# Reshaping a nanobody's interface with ThiS

The binder covers a largely nonpolar stretch of β-strands, bordered by polar and charged residues, on the sulfur carrier protein ThiS from Bacteroidales. All structures and outcomes here come from computation, with no affinity measured.

The target sequence: MRITINNQPVELSGEYITIAQLMTERGVKSGGTAIALNNRIVRHENWETTKLNEGDSITLISAAFGG

The starting nanobody: QVQLQESGGGLVQAGGSLRLSCAASGHTSSINFAGWFRQAPGKEREFVGAILISTGDTSYADSVKDRFTISRDNAKNTVYLEMNNLKPEDTAVYYCAALSNYPPNSGGYHALKYWGQGTQVTVSS

Computed backbone of the complex, before any changes:
Amino acid sequence: MRITINNQPVELSGEYITIAQLMTERGVKSGGTAIALNNRIVRHENWETTKLNEGDSITLISAAFGG
Amino acid sequence: QVQLQESGGGLVQAGGSLRLSCAASGHTSSINFAGWFRQAPGKEREFVGAILISTGDTSYADSVKDRFTISRDNAKNTVYLEMNNLKPEDTAVYYCAALSNYPPNSGGYHALKYWGQGTQVTVSS
Repeated sequence: MRITINNQPVELSGEYITIAQLMTERGVKSGGTAIALNNRIVRHENWETTKLNEGDSITLISAAFGG
Repeated sequence: QVQLQESGGGLVQAGGSLRLSCAASGHTSSINFAGWFRQAPGKEREFVGAILISTGDTSYADSVKDRFTISRDNAKNTVYLEMNNLKPEDTAVYYCAALSNYPPNSGGYHALKYWGQGTQVTVSS
């Protein structure tokens, strides 16, 4: 499955991938992060239930400066 | 190269209202995603609300839903946070943030985040 994150192409494998799982894999800390999926903002409480599909576009801003 | 400048913070009594402004300058046409974050003393910076510039879509943290509104003035390159029915727990430094696709040749990992300096909001009981 191919998606983009902040205009960067990313290849994902797996049957069912949520925003929460993707953020954990990429080391993005919970809290202080804003995410949009396909021009629609996704609130933090919906990350665990928001499934990713082929061609999805993710935009994010994280408050963490260290990492 | 984008600069964000916040204004409108101050001291207000509980139940009162304030409007924060985030004025953007520089290569502002590349900005599509902007948001408000806040940090109370001793706490991590937390999401308050965000706006997608291209669609006008907004979302808010549950703690501020129905009390805070984000809007934009395209002519002034300014994003606002209107805060109503303020509570003491809203006391924090409020930060504006934006994501720019500049420089576009650098790809998504080289997209730059911009932050304002923060503006203090203090809500007295």

Numbering is sequential along each chain, rather than by an antibody scheme. Each mutant is built on and compared with the template, the best design so far. Substituted residues always belong to the binder.

## The strand face and its edge

Under Phe33 to Tyr and Tyr109 to Phe, the interface is predicted to become weaker. Phe33, in CDR1, lies across the target's Ala34, Ile35, Ala36, Ile41, Thr59, Leu60 and Ile61, while Tyr109, in CDR3, hydrogen-bonds to target Arg26. The mutant cannot be placed reliably. Adding a hydroxyl over a nonpolar patch could be costly, as could removing a bonded one.

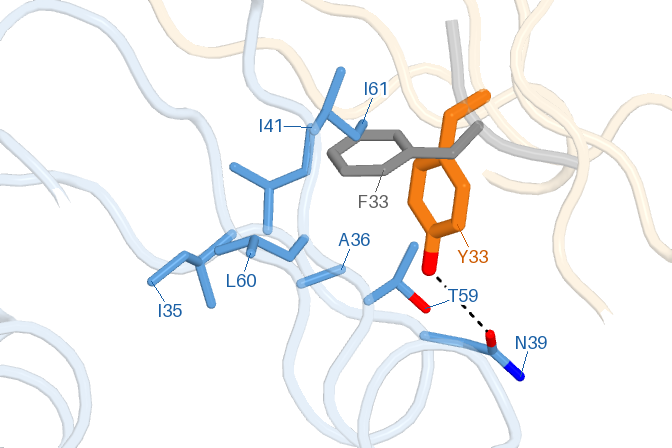
Phe33 to Tyr near target Ala36, Ile41 and Ile61, with the old side chain gray, the new one orange and target residues blue. Throughout, dashed lines are the polar contacts of just the one model drawn; a bond that most other predictions lack is treated as absent in the text.

Owing to Leu52 to Gln and Asp57 to His, both in CDR2, the modelled complex weakens. Leu52 rests against target Ala36, Asn39, Arg40 and Ile41, and Asp57 hydrogen-bonds to the Ile41 backbone. No dependable pose emerges, perhaps because both a hydrophobic contact and a good acceptor are replaced.

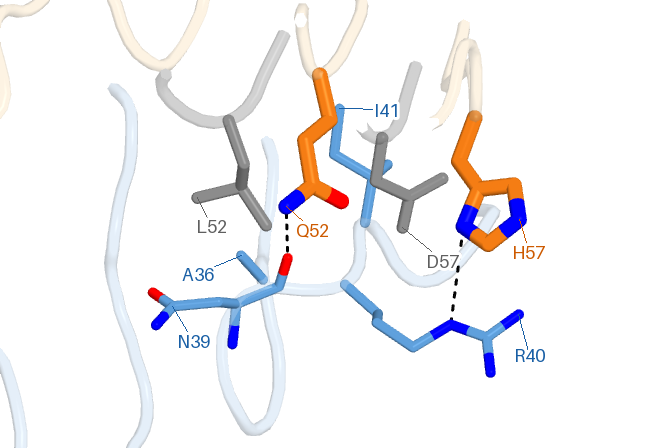
Leu52 to Gln and Asp57 to His beside target Asn39, Arg40 and Ile41.

For Phe33 to Val with Asp57 to Ala, predicted binding moves downward. The pose is again uncertain. Valine probably covers less of the strands than the ring does, and alanine's side chain cannot accept a hydrogen bond.

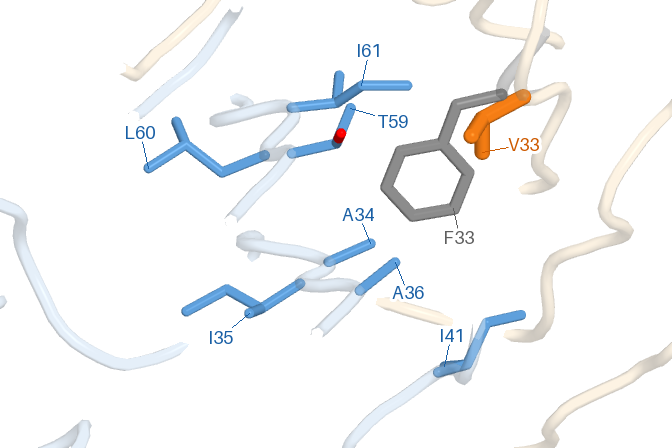
Phe33 to Val, overlaid on the template's pose, near target Ala34, Ala36 and Ile61.

Relative to the template, Asp57 to Glu with Gly108 to Pro makes a better predicted binder. One methylene longer, Glu57 keeps the backbone bond to target Ile41, leans on Arg40 and Ile41, and forms a salt bridge with Arg40. In CDR3, Gly108 only grazes target Gln8 and Pro108 has no lasting contact, though binder His110 now meets Gln8. The salt bridge is a plausible cause, but proline may help by stiffening the loop. Both substitutions enter the template.

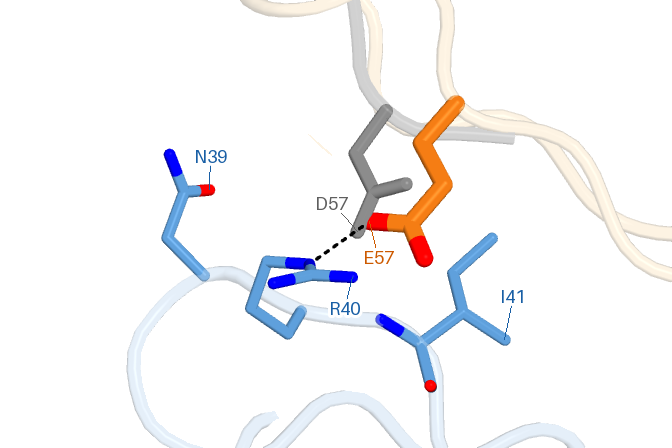
Asp57 to Glu beside target Arg40 and Ile41.

Under Phe33 to Trp and Glu57 to Val, the interface is expected to become much weaker. The model finds no convincing placement. Valine cannot reproduce the salt bridge to target Arg40, and the larger indole may fit the strands poorly.

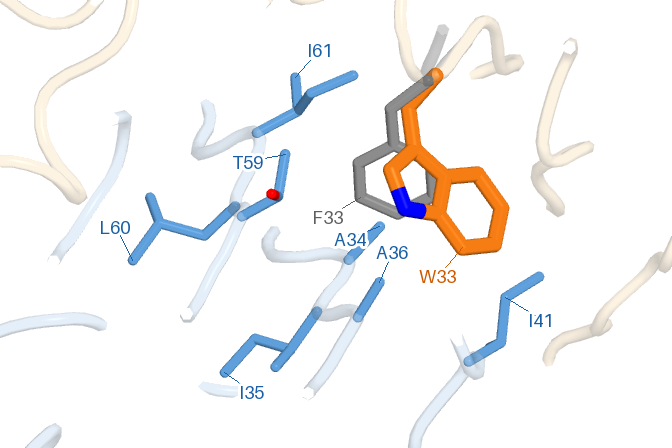
Phe33 to Trp, overlaid on the template's pose, near target Ala36, Ile41 and Ile61.

With Phe33 to Lys and His110 to Arg, the computed complex weakens sharply. Its geometry is unresolved. Lysine would bring a charge onto the nonpolar patch, a likely penalty, while arginine replaces the ring that touches target Gln8.

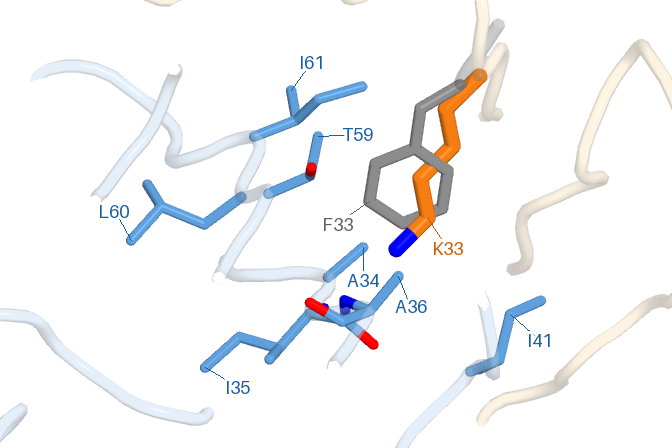
Phe33 to Lys, overlaid on the template's pose, near target Ala34, Ala36 and Ile61.

## CDR2 around the target's Ile41

Ala50 to Met with Leu52 to Phe sends predicted binding steeply downward. Ala50 just brushes target Ala34 and Ile41, and Leu52 already fits against Ala36 and Ile41. No reliable pose results, suggesting too little room for both larger side chains.

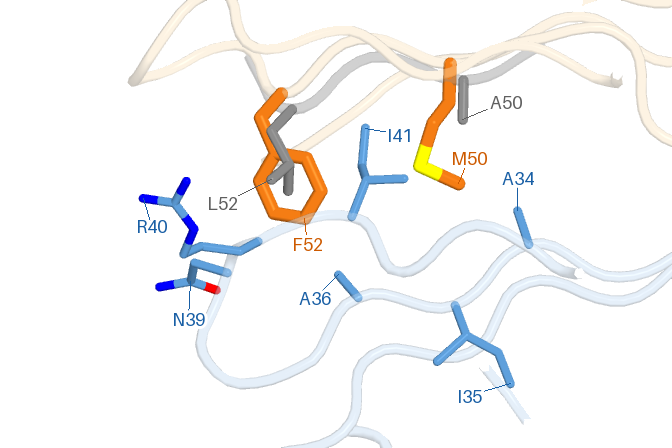
Ala50 to Met and Leu52 to Phe near target Ala34, Ala36 and Ile41.

Compared with the template, Ser54 to Asn with Glu57 to Pro makes a far poorer predicted binder. Ser54 only skims target Asn39, whereas Glu57 holds Arg40 and Ile41. The mutant's placement is uncertain, but proline lacks the carboxylate and may also distort the loop.

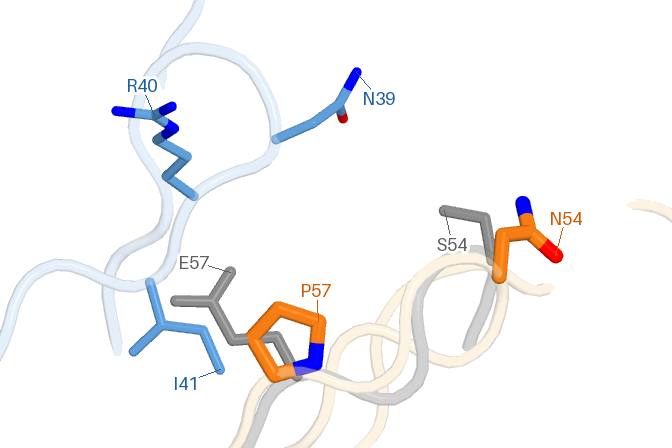
Ser54 to Asn and Glu57 to Pro beside target Asn39, Arg40 and Ile41.

Under Glu57 to Leu and Ser59 to Glu, the modelled interface becomes much weaker. Both original residues touch target Ile41, and the mutant has no trustworthy pose. An acid two positions along apparently cannot replace the one that reaches target Arg40.

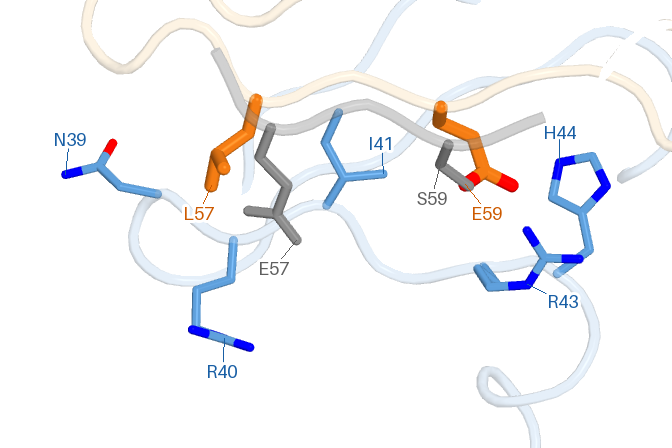
Glu57 to Leu and Ser59 to Glu near target Arg40, Ile41 and Arg43.

## The loops along the rim

Owing to Ile51 to Gly and Tyr109 to Phe, the complex is predicted to weaken. Ile51 scarcely reaches target Ile41, and Tyr109 has no persistent contact in this template, so contacts do not explain the result or the uncertain pose. Glycine might loosen CDR2 itself.

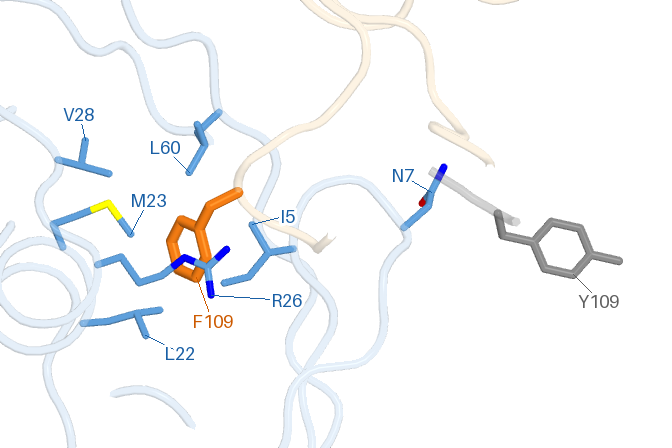
Tyr109 to Phe, overlaid on the template's pose, near target Asn7 and Arg26.

For Asn32 to Lys with Phe33 to Trp, the computed direction of binding is downward. Asn32 hydrogen-bonds to target Asn39, right beside the binder's central ring. The mutant is not convincingly docked, and either the missing amide or the extra bulk could be responsible.

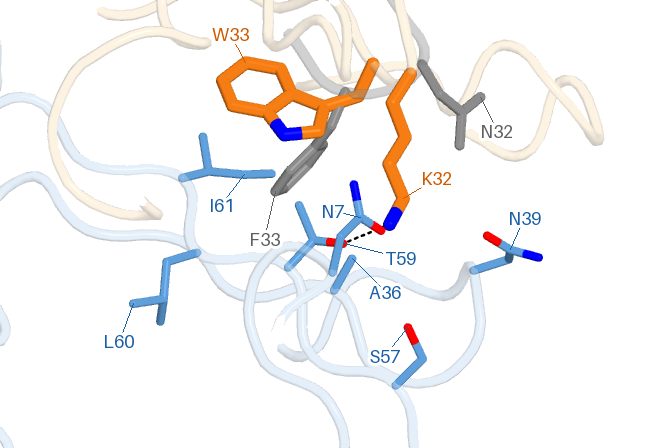
Asn32 to Lys and Phe33 to Trp near target Ala36, Asn39 and Thr59.

Against the template, Tyr109 to Lys with Ala111 to Ser makes a better predicted binder. Lys109 reaches target Asn7, where tyrosine had no steady partner. Ser111 keeps alanine's contact with target Asn6 and adds hydrogen bonds to its backbone and to Asn7. A small hydroxyl seems to suit this polar turn, although binder Asn32 and His110 lose their contacts. Both substitutions are carried forward.

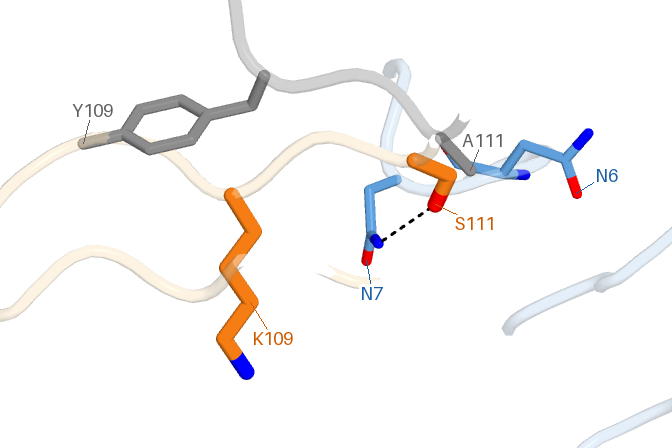
Tyr109 to Lys and Ala111 to Ser beside target Asn6 and Asn7.

Under Phe33 to Trp and Leu99 to Tyr, the interface is expected to become far weaker. Trp33 retains several contacts but loses target Ala34 and Ile35. In CDR3, Leu99 touches target Asn6, Thr59 and Ile61, whereas Tyr99 keeps only Asn6, bonding to its backbone. Binder Ser111 loses its own bond to that backbone. The larger rings appear to cover the strands less well.

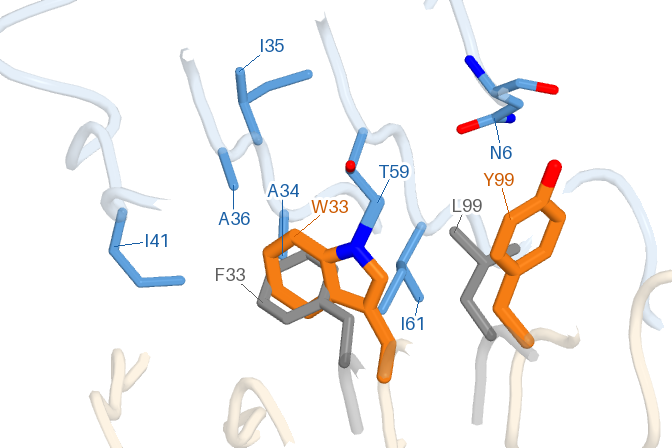
Phe33 to Trp and Leu99 to Tyr near target Asn6, Ala34, Thr59 and Ile61.

With Leu52 to Ala and Ser111 to Phe, the modelled complex weakens. Ala52 gives up leucine's packing and hardly reaches target Ile41. Phe111 touches target Asn6 but makes neither of serine's hydrogen bonds. The binder shifts, drawing Phe33 off target Ala34 and Ile35, so these rim positions may help seat the center.

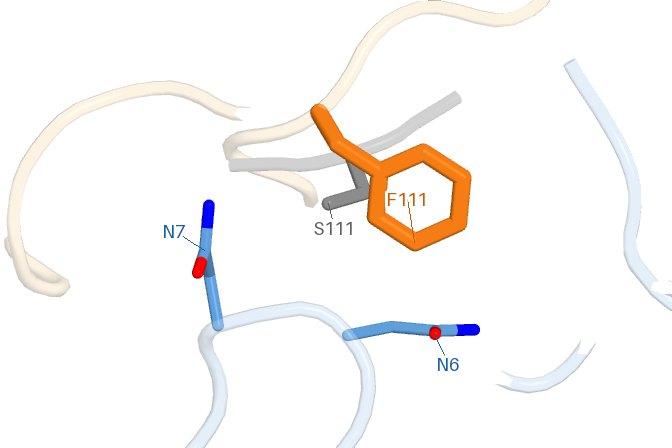
Ser111 to Phe beside target Asn6 and Asn7.

Ala50 to Ile with His110 to Leu drives predicted binding sharply downward. Ile50 presses on target Ala34, which alanine only brushes, but binder Phe33 loses Ala34 and Ile35. Leu110, like histidine here, merely grazes target Asn7 and Gln8. As with methionine earlier, bulk at position 50 may crowd the interface.

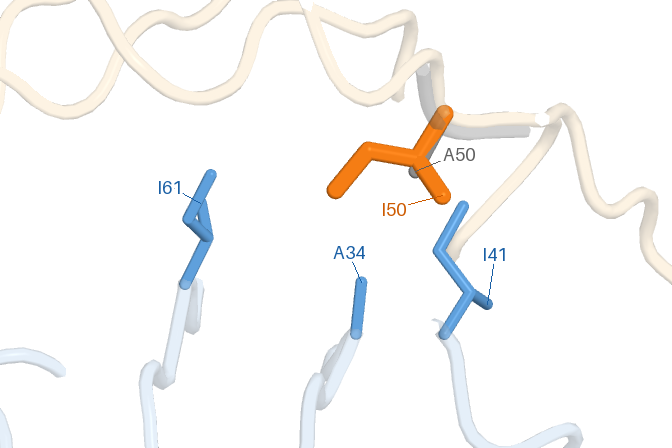
Ala50 to Ile near target Ala34, Ile41 and Ile61.

## CDR3 and the flanks of the sheet

Relative to the template, Ser100 to Ala with Lys113 to Ala makes a far better predicted binder. Position 100 has no steady target contact either way. Lys113 lies against target Ile61 and bonds to the Ser62 backbone, while Ala113 just skims Ile61. Binder His110 regains target Gln8, and Ser111 now pairs backbone to backbone with target Asn6. The contacts do not readily explain so large a gain, though CDR3 may settle better without the long, charged lysine. Both alanines join the template.

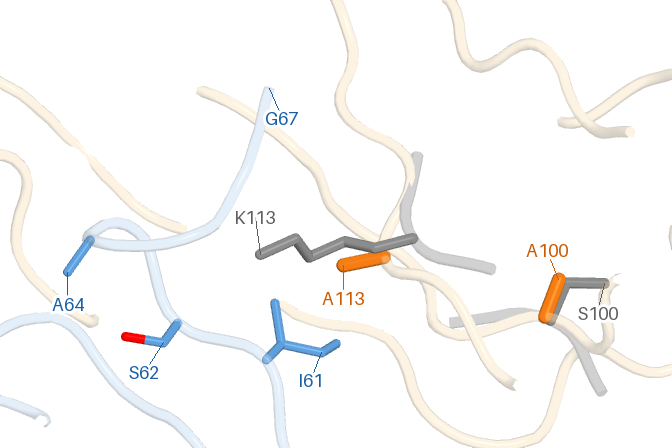
Ser100 to Ala and Lys113 to Ala, with target Ile61 and Ser62.

Under Leu52 to Ile and Pro103 to Thr, the computed interface becomes stronger. Ile52 keeps target Asn39 and Ile41 but releases Ala36 and Arg40, and binder Phe33 loses Ile41. Position 103 makes no lasting contact before or after. The contacts leave this gain unexplained, and both substitutions are kept.

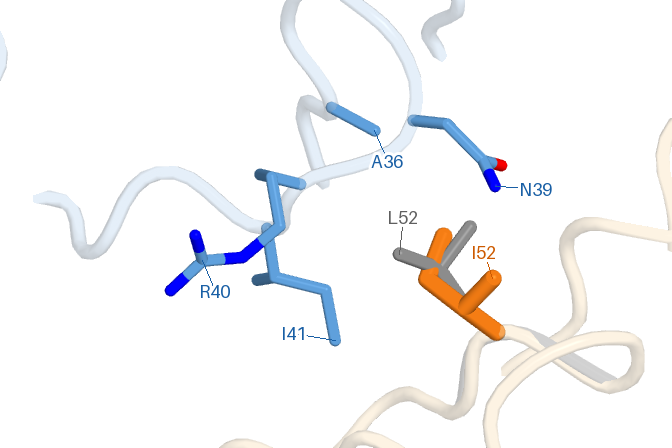
Leu52 to Ile beside target Ala36, Asn39, Arg40 and Ile41.

Owing to Ala98 to Pro and Ser111 to Leu, the complex is predicted to weaken greatly. Position 98 only grazes target Ile61 in both forms. Leu111 abandons serine's bonds to target Asn6 and Asn7 and ends up loosely near Leu60 and Ser62. The pose moves, and binder Glu44 loses its salt bridge with target Lys29. Like phenylalanine, leucine may be too large and nonpolar here, though proline could also strain the backbone.

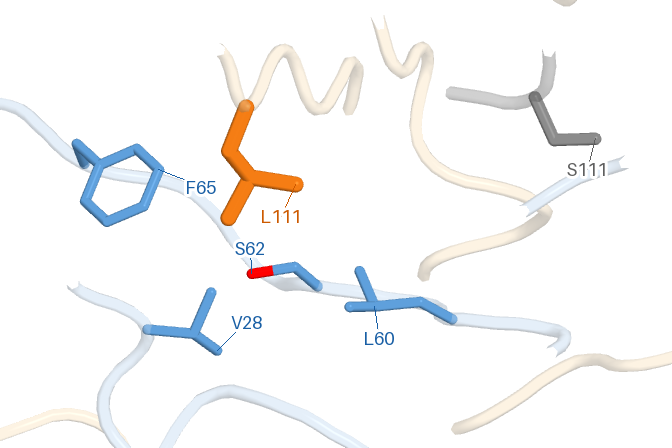
Ser111 to Leu, with the template overlaid on the new pose, near target Leu60 and Ser62.

For Pro108 to Gly with His110 to Thr, predicted binding stays about level. Position 108 remains without a steady contact. Thr110 keeps histidine's packing on target Gln8 and adds hydrogen bonds to Gln8 and the Asn6 backbone. Such bonds may only replace bonds to water, or a more flexible loop may offset them. The template is unchanged.

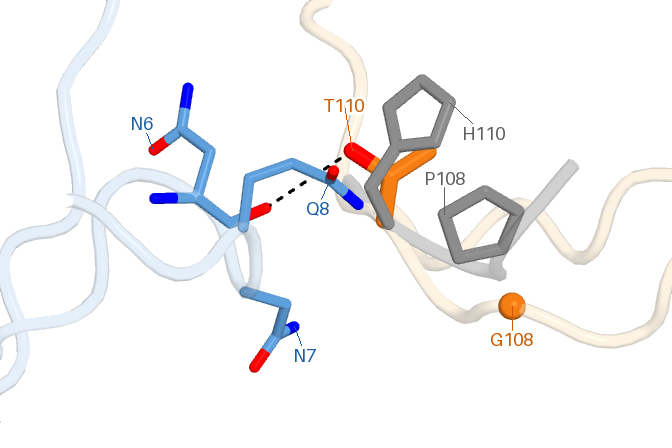
Pro108 to Gly and His110 to Thr, with target Asn6, Asn7 and Gln8.

## What the ThiS surface asks for

The best design carries Ile52, Glu57, Ala100, Thr103, Pro108, Lys109, Ser111 and Ala113. It is predicted to bind far better than the starting nanobody, with a confidently modelled interface.

Its sequence: QVQLQESGGGLVQAGGSLRLSCAASGHTSSINFAGWFRQAPGKEREFVGAIIISTGETSYADSVKDRFTISRDNAKNTVYLEMNNLKPEDTAVYYCAALANYTPNSGPKHSLAYWGQGTQVTVSS

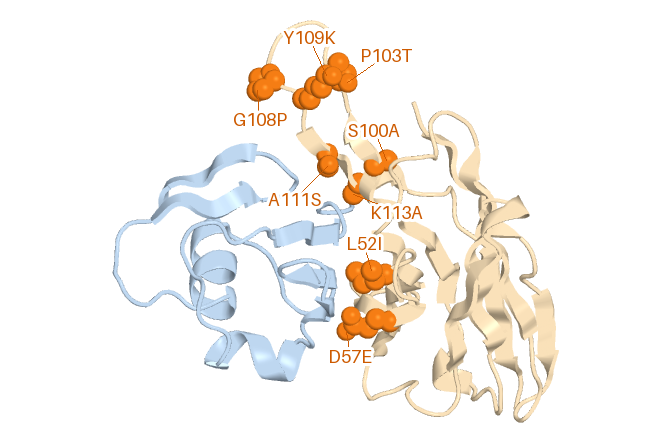
The whole final complex, with the target pale blue, the binder pale orange and side chains that differ from the start as orange spheres.

Since substitutions come in pairs, individual preferences are inferences. The predictions favor Phe33 and Leu99 over the target's nonpolar strands, with framework Phe37, Phe47 and Trp115 extending the cover. Around target Ile41, they favor a medium aliphatic residue at binder position 52, and a glutamate at 57 that reaches both Arg40 and the backbone. In CDR3, they favor serine at 111 against target Asn6 and Asn7, and the alanine pair at 100 and 113.

They disfavor every tested mutant that replaces Phe33, enlarges Ala50, removes the acid at 57 or puts a bulky hydrophobe at 111. A new contact is best avoided when it pulls the binder's Phe33 away from the target's Ala34 and Ile35.